Scientist: The target is a DUF6468 domain-containing protein from Paenibacillus.

Target sequence: MGNPLKELKNSVNGLKQSIDGVKKSVEGLKEPIDEMKVNIQATLEQAKDRSEGLQSEINRMKECVEETKLVVTETKQSVMEAGEVLYTQKRYKRLLNRNRRTKPAKAGSR

Starting minibinder: MSAEERLRMLQRKERKLRKKFRKLQKLQAKAQEALAVARALSKSPKATDGETLEAIADFFRKLDKVLNKADELSALVDELLEEIDA

A model of the two together, with the target as the first chain:
Amino acid sequence: MGNPLKELKNSVNGLKQSIDGVKKSVEGLKEPIDEMKVNIQATLEQAKDRSEGLQSEINRMKECVEETKLVVTETKQSVMEAGEVLYTQKRYKRLLNRNRRTKPAKAGSR
Amino acid sequence: MSAEERLRMLQRKERKLRKKFRKLQKLQAKAQEALAVARALSKSPKATDGETLEAIADFFRKLDKVLNKADELSALVDELLEEIDA
């Protein structure tokens, strides 16, 4: 009774499960992101004693890390609206442009 | 519309969604590559803070693409399931 239609429904449900798997793998990125946050914080703490100019860049990097953590943690809810995506991309673009305009915070480092 | 015509229409929609899913898988692979680069630079003593931040920003941009495509595709799948049950 509708065997081809039932087979199609099963195939589409399998696709749904595959998409859910992609979303779950994104949730698994929380641990690597937290690791990068710890490493960045350690680097920023060491740099704090070296330069007065780093404080402004440090605050912007902290904002970027925290915003990304929110994106990864609870992205399935309406948080991923187009406005959130555009805001995130626009903010990162501004950070990249300011880094190109100013001398590196660690002048002379490679 | 005949049952055969309806089935063919639904099958075409399913094939289109699977094509979009393959694109999602490619985006996921790109995000994983970007994450690996960002992690490597965050641990490297040779990387500048600017290089590391740029790699992290690139990863975030790619991650946003994965999540947006997954949400879009999930909604289309739910719509098709409703059409199948209609």
């Amino acid at each position: 009774m509708g065997n081809p239609l039932k087979e199609l429904k099963n195939s589409v449900n399998g696709l749904k499960q595959s998409i859910d798997g992609v979303k779950k793998s994104v949730e698994g990125l929380k641990e690597p992101i937290d690791e990068m946050k710890v490493n960045i914080q350690a680097t920023l703490e060491q740099a704090k004693d070296r330069s007065e100019g780093l404080q402004s860049e440090i605050n912007r990097m902290k904002e970027c890390v925290e915003e990304t953590k929110l994106v990864v943690t609870e992205t399935k809810q309406s948080v991923m609206e187009a406005g959130e995506v555009l805001y995130t991309q626009k903010r990162y673009k501004r950070l990249l442009n300011r880094n190109r305009r100013t001398k590196p915070a660690k002048a002379g480092s490679r | 519309m005949s049952a055969e015509e309806r089935l063919r229409m639904l099958q075409r929609k399913e094939r289109k969604l699977r094509k979009k899913f393959r694109k999602l898988q490619k985006l996921q692979a790109k995000a994983q590559e970007a994450l690996a680069v960002a992690r490597a630079l965050s641990k490297s003593p040779k990387a500048t803070d600017g290089e590391t931040l740029e790699a992290i920003a690139d990863f975030f941009r790619k991650l946003d693409k994965v999540l947006n495509k997954a949400d879009e595709l999930s909604a289309l799948v739910d719509e098709l399931l409703e059409e199948i049950d209609a």

All structures and outcomes here are computed predictions, and none has been tested experimentally.

The first trial is D58K, in the binder's second helix. What does reversing that charge do?

Colleague: Predicted binding stays about the same, so the starting design remains our reference, the best so far. Neither aspartate nor lysine makes a lasting contact with the target, which may be why the charge matters little. The pose does shift, and binder Ile56 leaves target Ile40.

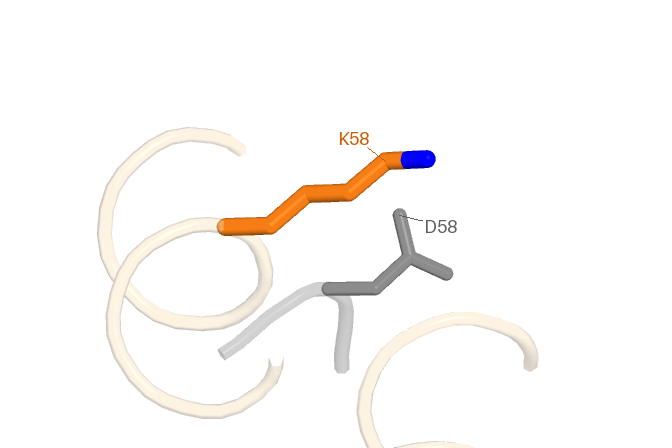
D58K, with the old side chain gray and the new one orange; target residues, blue in close-ups, are too distant to appear here. These views use one predicted model apiece and draw its polar contacts as dashes; the text counts only contacts that most of the models share.

Scientist: What about A57V and F60N together, in the same helix?

Colleague: The pair is predicted to improve binding, and both mutations enter the reference. Binder position 57 has no stable contact before or after. Binder Phe60 lies against target Thr68, whereas the smaller, polar Asn60 just grazes target Ile33.

As the pose shifts, binder Leu35 trades target Met36 for Leu29, and binder Val66 meets target Val26. Binder Lys43 loses its salt bridge to target Glu35, and binder Ile56 leaves target Ile40. Removing the ring may let the helices settle differently, but neither mutation can be credited alone.

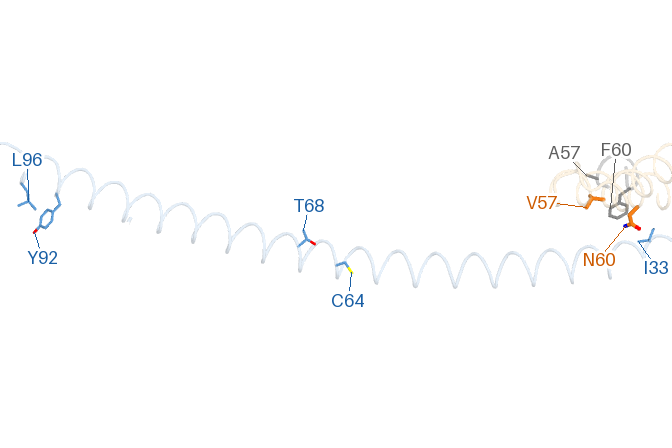
F60N and A57V, with target Ile33, Cys64, Thr68, Tyr92 and Leu96.

Scientist: How does L35W in the first helix fare with I84Y near the end of the second?

Colleague: They are predicted to impair binding severely, and both are dropped. In the reference, binder Leu35 rests on target Leu29 and Pro32, while binder Ile84 fits against target Leu5, Leu8 and Lys9. The variant has no reliable pose, so its contacts are unknown. Either larger ring could crowd its site, but we cannot separate their effects.

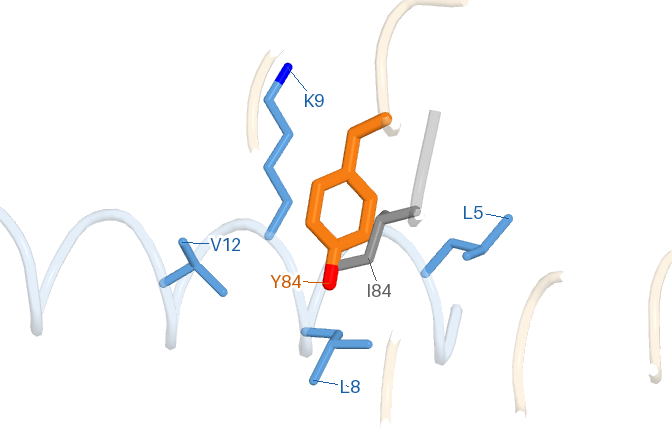
I84Y, with target Leu5, Leu8, Lys9 and Val12.

Scientist: And S42T, in the first helix?

Colleague: It makes no appreciable difference to predicted binding, so serine stays. Binder Ser42 sits against target Met36, which threonine only brushes. Threonine keeps the hydroxyl and adds a methyl close to the backbone, apparently giving no useful extra reach.

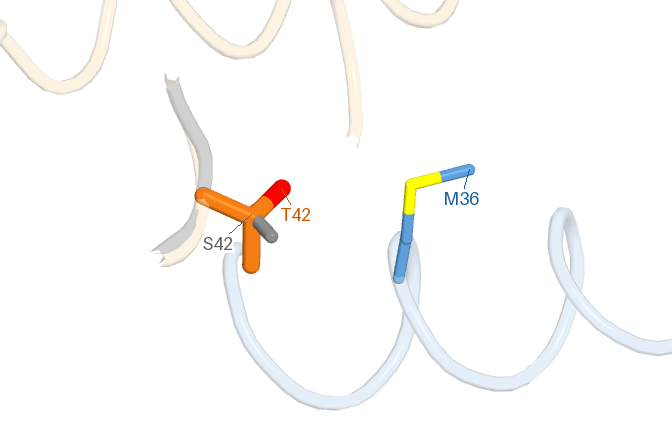
S42T beside target Met36, with the old binder superimposed on the new pose.

Scientist: What happens with D49E, early in the second helix?

Colleague: Binding is expected to hold level, and the reference stands. Binder Asp49 skims target Ile40, Thr43 and Leu44. Glutamate carries the same charge on a chain one carbon longer and settles more closely against the last two, but that brings no evident advantage.

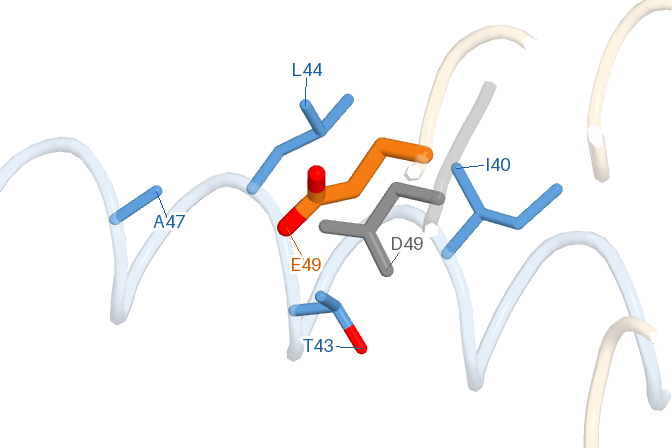
D49E, with target Ile40, Thr43, Leu44 and Ala47.

Scientist: The next trial pairs F21Q with L24F, both in the first helix. What is the result?

Colleague: This combination is predicted to impair binding greatly and is not kept. Binder Phe21 spans target Leu15, Ser18, Ile19 and Val22, and glutamine retains only Leu15. Binder position 24 touches target Val22 as either leucine or phenylalanine, while binder Leu35 loses target Leu29. Replacing a broad ring with a polar amide over a mostly hydrophobic patch is the likely cause, although L24F could contribute.

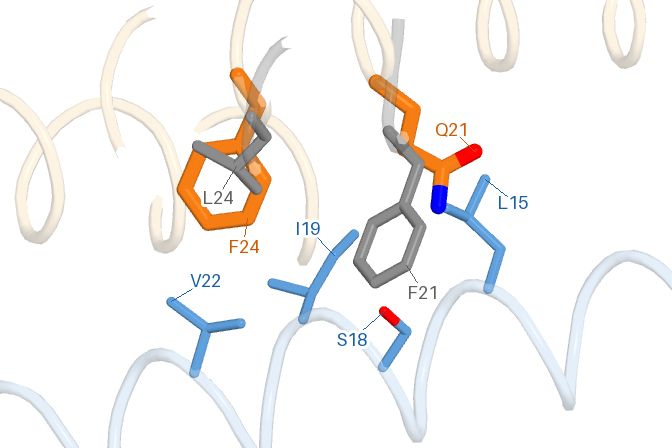
F21Q and L24F, with target Leu15, Ser18, Ile19 and Val22.

Scientist: What about Q11S in the first helix plus F59W in the second?

Colleague: Modelled binding is essentially unchanged, so neither carries forward. Binder Gln11 lies against target Leu8, which the shorter serine hardly reaches. Binder Phe59 covers target Leu29 and Ile33, while tryptophan covers target Ile33 and Met36. That looks like an even exchange of hydrophobic partners, though the two mutations might also offset each other.

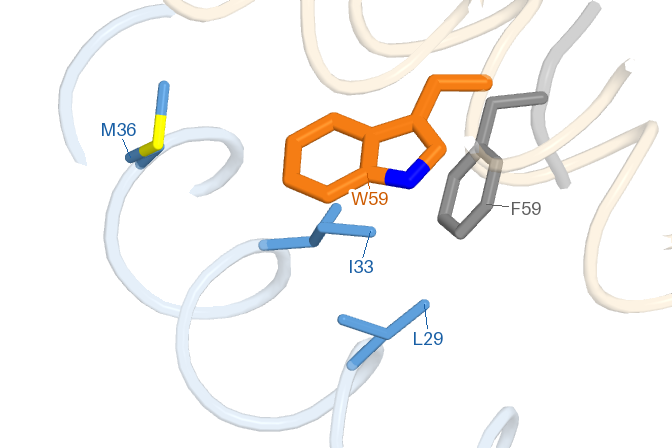
F59W, with target Leu29, Ile33 and Met36.

Scientist: And L10V in the first helix with L81Y in the second?

Colleague: Together they are predicted to impair binding sharply, so both leucines stay. Binder Leu10 only grazes target Leu5 and Leu8, whereas binder Leu81 nestles against target Val12 and Asn13. The variant cannot be placed with confidence. Tyrosine may be too bulky there, or valine, a poorer helix former, may unsettle the binder.

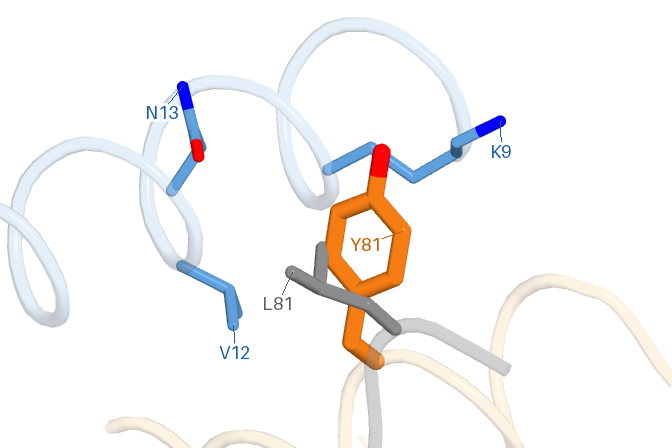
L81Y, with target Lys9, Val12 and Asn13.

Scientist: Back at binder position 42, what does S42Y do?

Colleague: Tyrosine is predicted to improve binding and joins the reference. Where serine meets only target Met36, tyrosine lies against target Met36 and Ile40 and forms a hydrogen bond with target Asn39. Binder Leu35 and Ile56 also pick up target Ile33, and binder Asp49 closes on target Ile40. Since threonine changes little, the gain plausibly comes from reach: the ring covers hydrophobic side chains and holds its hydroxyl much farther out.

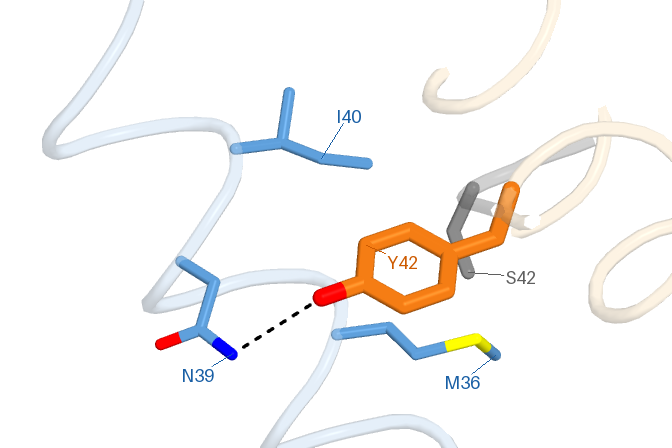
S42Y, with target Met36, Asn39 and Ile40.

Scientist: How about R18L in the first helix together with V77W in the second?

Colleague: These are predicted to impair binding heavily, and neither is retained. Binder Arg18 hydrogen-bonds to both the backbone and side chain of target Ser11 and leans on target Leu15. Binder Val77 sits against target Leu15 and Lys16. No dependable pose emerges for the variant. Leucine's side chain cannot make those hydrogen bonds, and tryptophan may not fit where valine does, so either or both could be responsible.

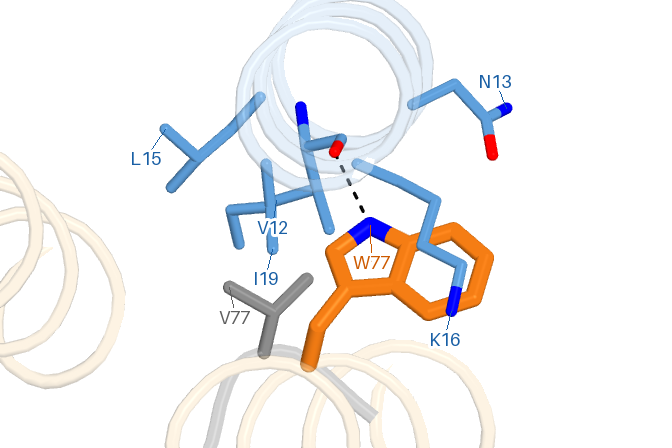
V77W, with target Val12, Asn13, Leu15, Lys16 and Ile19.

Scientist: What does D78L do in the second helix?

Colleague: It leaves predicted binding about where it is, and aspartate stays. Binder Asp78 forms a salt bridge with target Lys16, while leucine simply rests against that lysine. Binder Gln28 also loses touch with target Val26. Nonpolar contact with the lysine's carbon chain may compensate, or the salt bridge may be worth little.

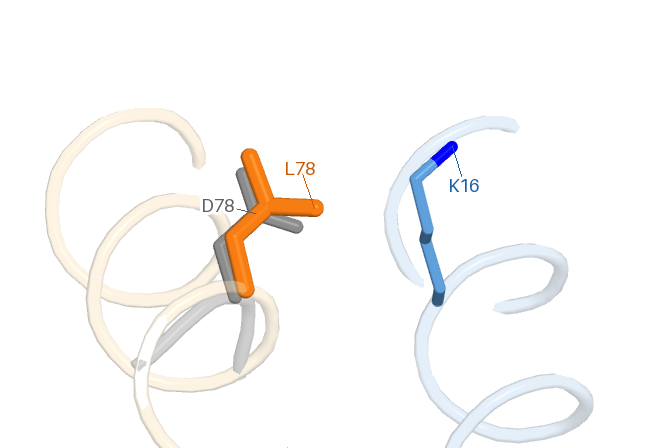
D78L beside target Lys16.

Scientist: And L35F alone, in the first helix?

Colleague: This mutation is predicted to improve binding, giving a new reference. Binder Leu35 touches target Leu29 and Ile33, and phenylalanine keeps both while adding target Pro32. Binder Gln32 gains a hydrogen bond to target Ser25, though binder Gln28 leaves target Val26. The ring probably fills this hydrophobic patch more completely. The earlier tryptophan here comes with I84Y and a different reference, so it does not establish a size limit.

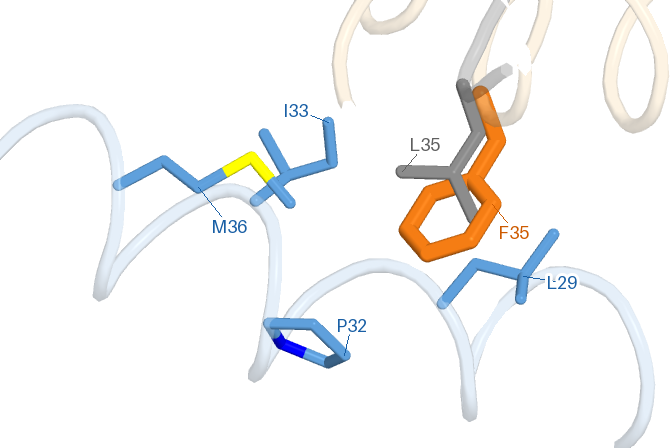
L35F, with target Leu29, Pro32, Ile33 and Met36.

Scientist: What follows from L63A, midway along the second helix?

Colleague: Computed binding hardly moves, and the reference keeps leucine. Binder Leu63 presses against target Val26 and Lys30, which alanine scarcely reaches. However, binder Phe59 now meets target Lys30, binder Asp64 forms a salt bridge with that lysine, and binder Leu67 meets target Val26. The hydrogen bond from binder Gln32 to target Ser25 disappears. Neighbours may be making up for the shortened side chain.

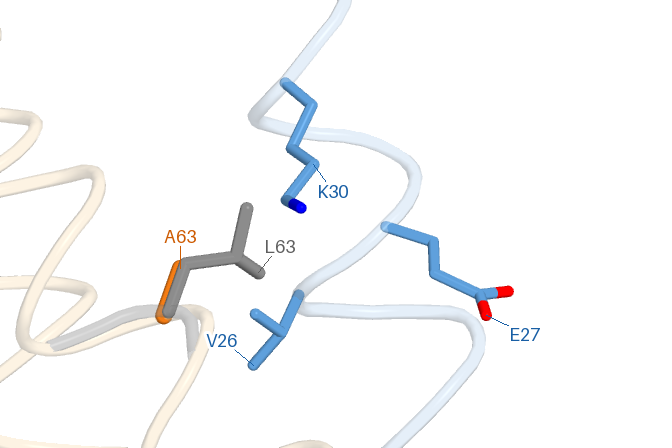
L63A, with target Val26, Glu27 and Lys30.

Scientist: How does L17Y, in the first helix, compare?

Colleague: The prediction is much the same as for the reference, so it is not adopted. Both leucine and tyrosine make only glancing contact with target Leu15, although binder Leu67 gains target Val26. The position seems too peripheral for a ring to add much.

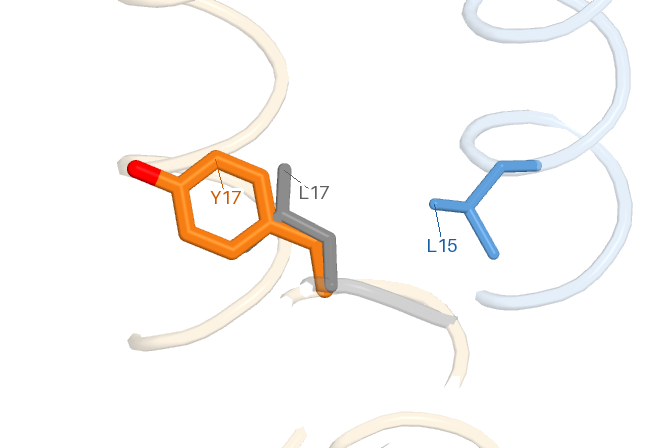
L17Y beside target Leu15.

Scientist: What about L7R, near the start of that helix?

Colleague: No real change in binding is predicted, and leucine remains. Either side chain lies against target Pro4 and Leu5, while in the variant binder Ile84 loses target Leu5. Arginine's carbon chain can probably stand in for leucine, with its charged tip left in water.

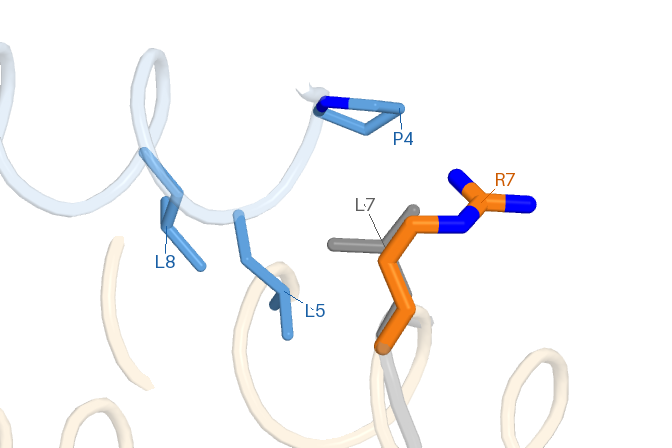
L7R, with target Pro4, Leu5 and Leu8.

Scientist: And Q28A, farther along the first helix?

Colleague: Predicted binding is comparable, so the reference holds. Binder Gln28 touches target Val22 and hydrogen-bonds to target Ser25, whereas alanine merely skims target Val22 and Val26. Binder Gln32 also loses its bond to that serine, and binder Phe35 gains target Met36. Those hydrogen bonds may add little over bonds to water, or the new packing may offset their loss.

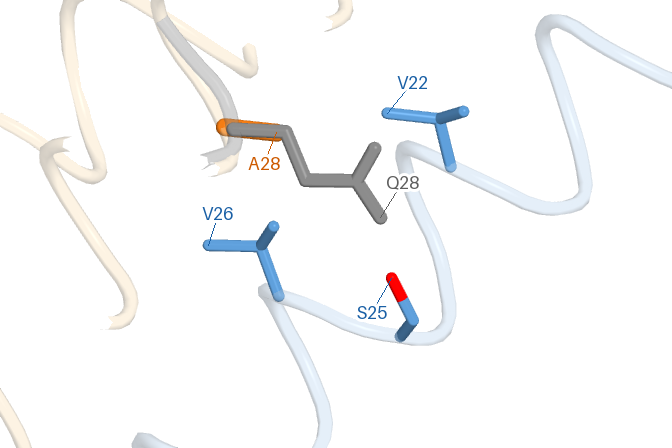
Q28A, with target Val22, Ser25 and Val26.

Scientist: What happens with D78P, in the second helix?

Colleague: Binding is predicted to stay roughly level, and the mutation is left out. The salt bridge to target Lys16 goes, and proline makes no persistent contact. Binder Leu17 gains target Leu15, and binder Leu81 gains target Lys9. Meanwhile binder Arg18 loses its bond to the backbone of target Ser11, binder Val77 loses target Leu15, and binder Ile84 loses target Leu5.

Together with D78L, this suggests the salt bridge is dispensable. Proline usually disrupts helices, and the contacts do not explain why it is tolerated.

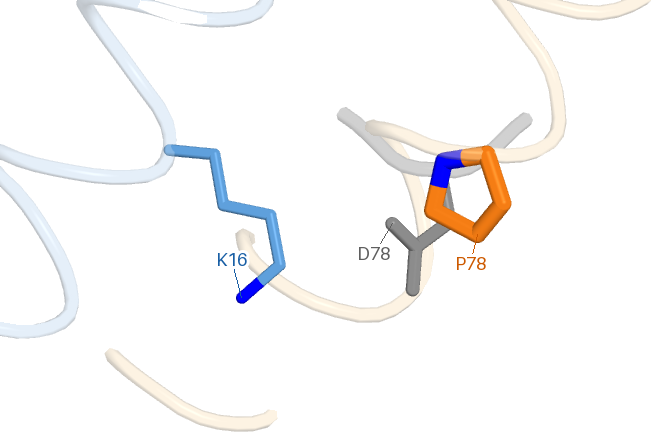
D78P beside target Lys16.

Scientist: Which design is best overall?

Colleague: The one carrying L35F, S42Y, A57V and F60N, which together are predicted to improve binding greatly over the start.

Its sequence: MSAEERLRMLQRKERKLRKKFRKLQKLQAKAQEAFAVARALYKSPKATDGETLEAIVDFNRKLDKVLNKADELSALVDELLEEIDA

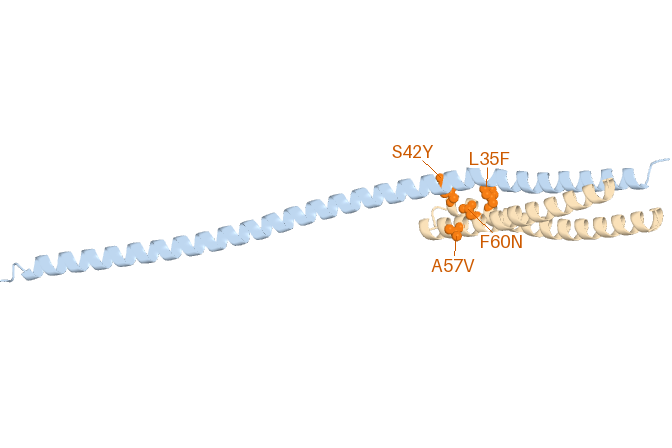
The whole final complex, with the target pale blue, the binder pale orange and side chains that differ from the start as orange spheres.

Scientist: So what does this target want from a binder?

Colleague: The predictions favor two helices covering the target's long hydrophobic stripe, from Leu5 to Leu44. The clearest preferences are aromatic: binder Phe35 over target Leu29, Pro32 and Ile33, and binder Tyr42 over target Met36 and Ile40, with a hydrogen bond to target Asn39. Binder Val57 and Asn60 are favored as a pair, despite making little direct contact.

Toward the stripe's other end, the predictions favor keeping the binder's aromatic Phe21, hydrogen-bonding Arg18 and aliphatic Val77, Leu81 and Ile84. The changes to avoid are a polar residue at 21, loss of the arginine, and large rings at 77, 81 or 84, though each warning rests on a paired mutation. Binder positions 7, 17, 28, 49, 58, 63 and 78 tolerate the substitutions tried, so well-fitted hydrophobic coverage appears to matter more to predicted binding than peripheral polar contacts.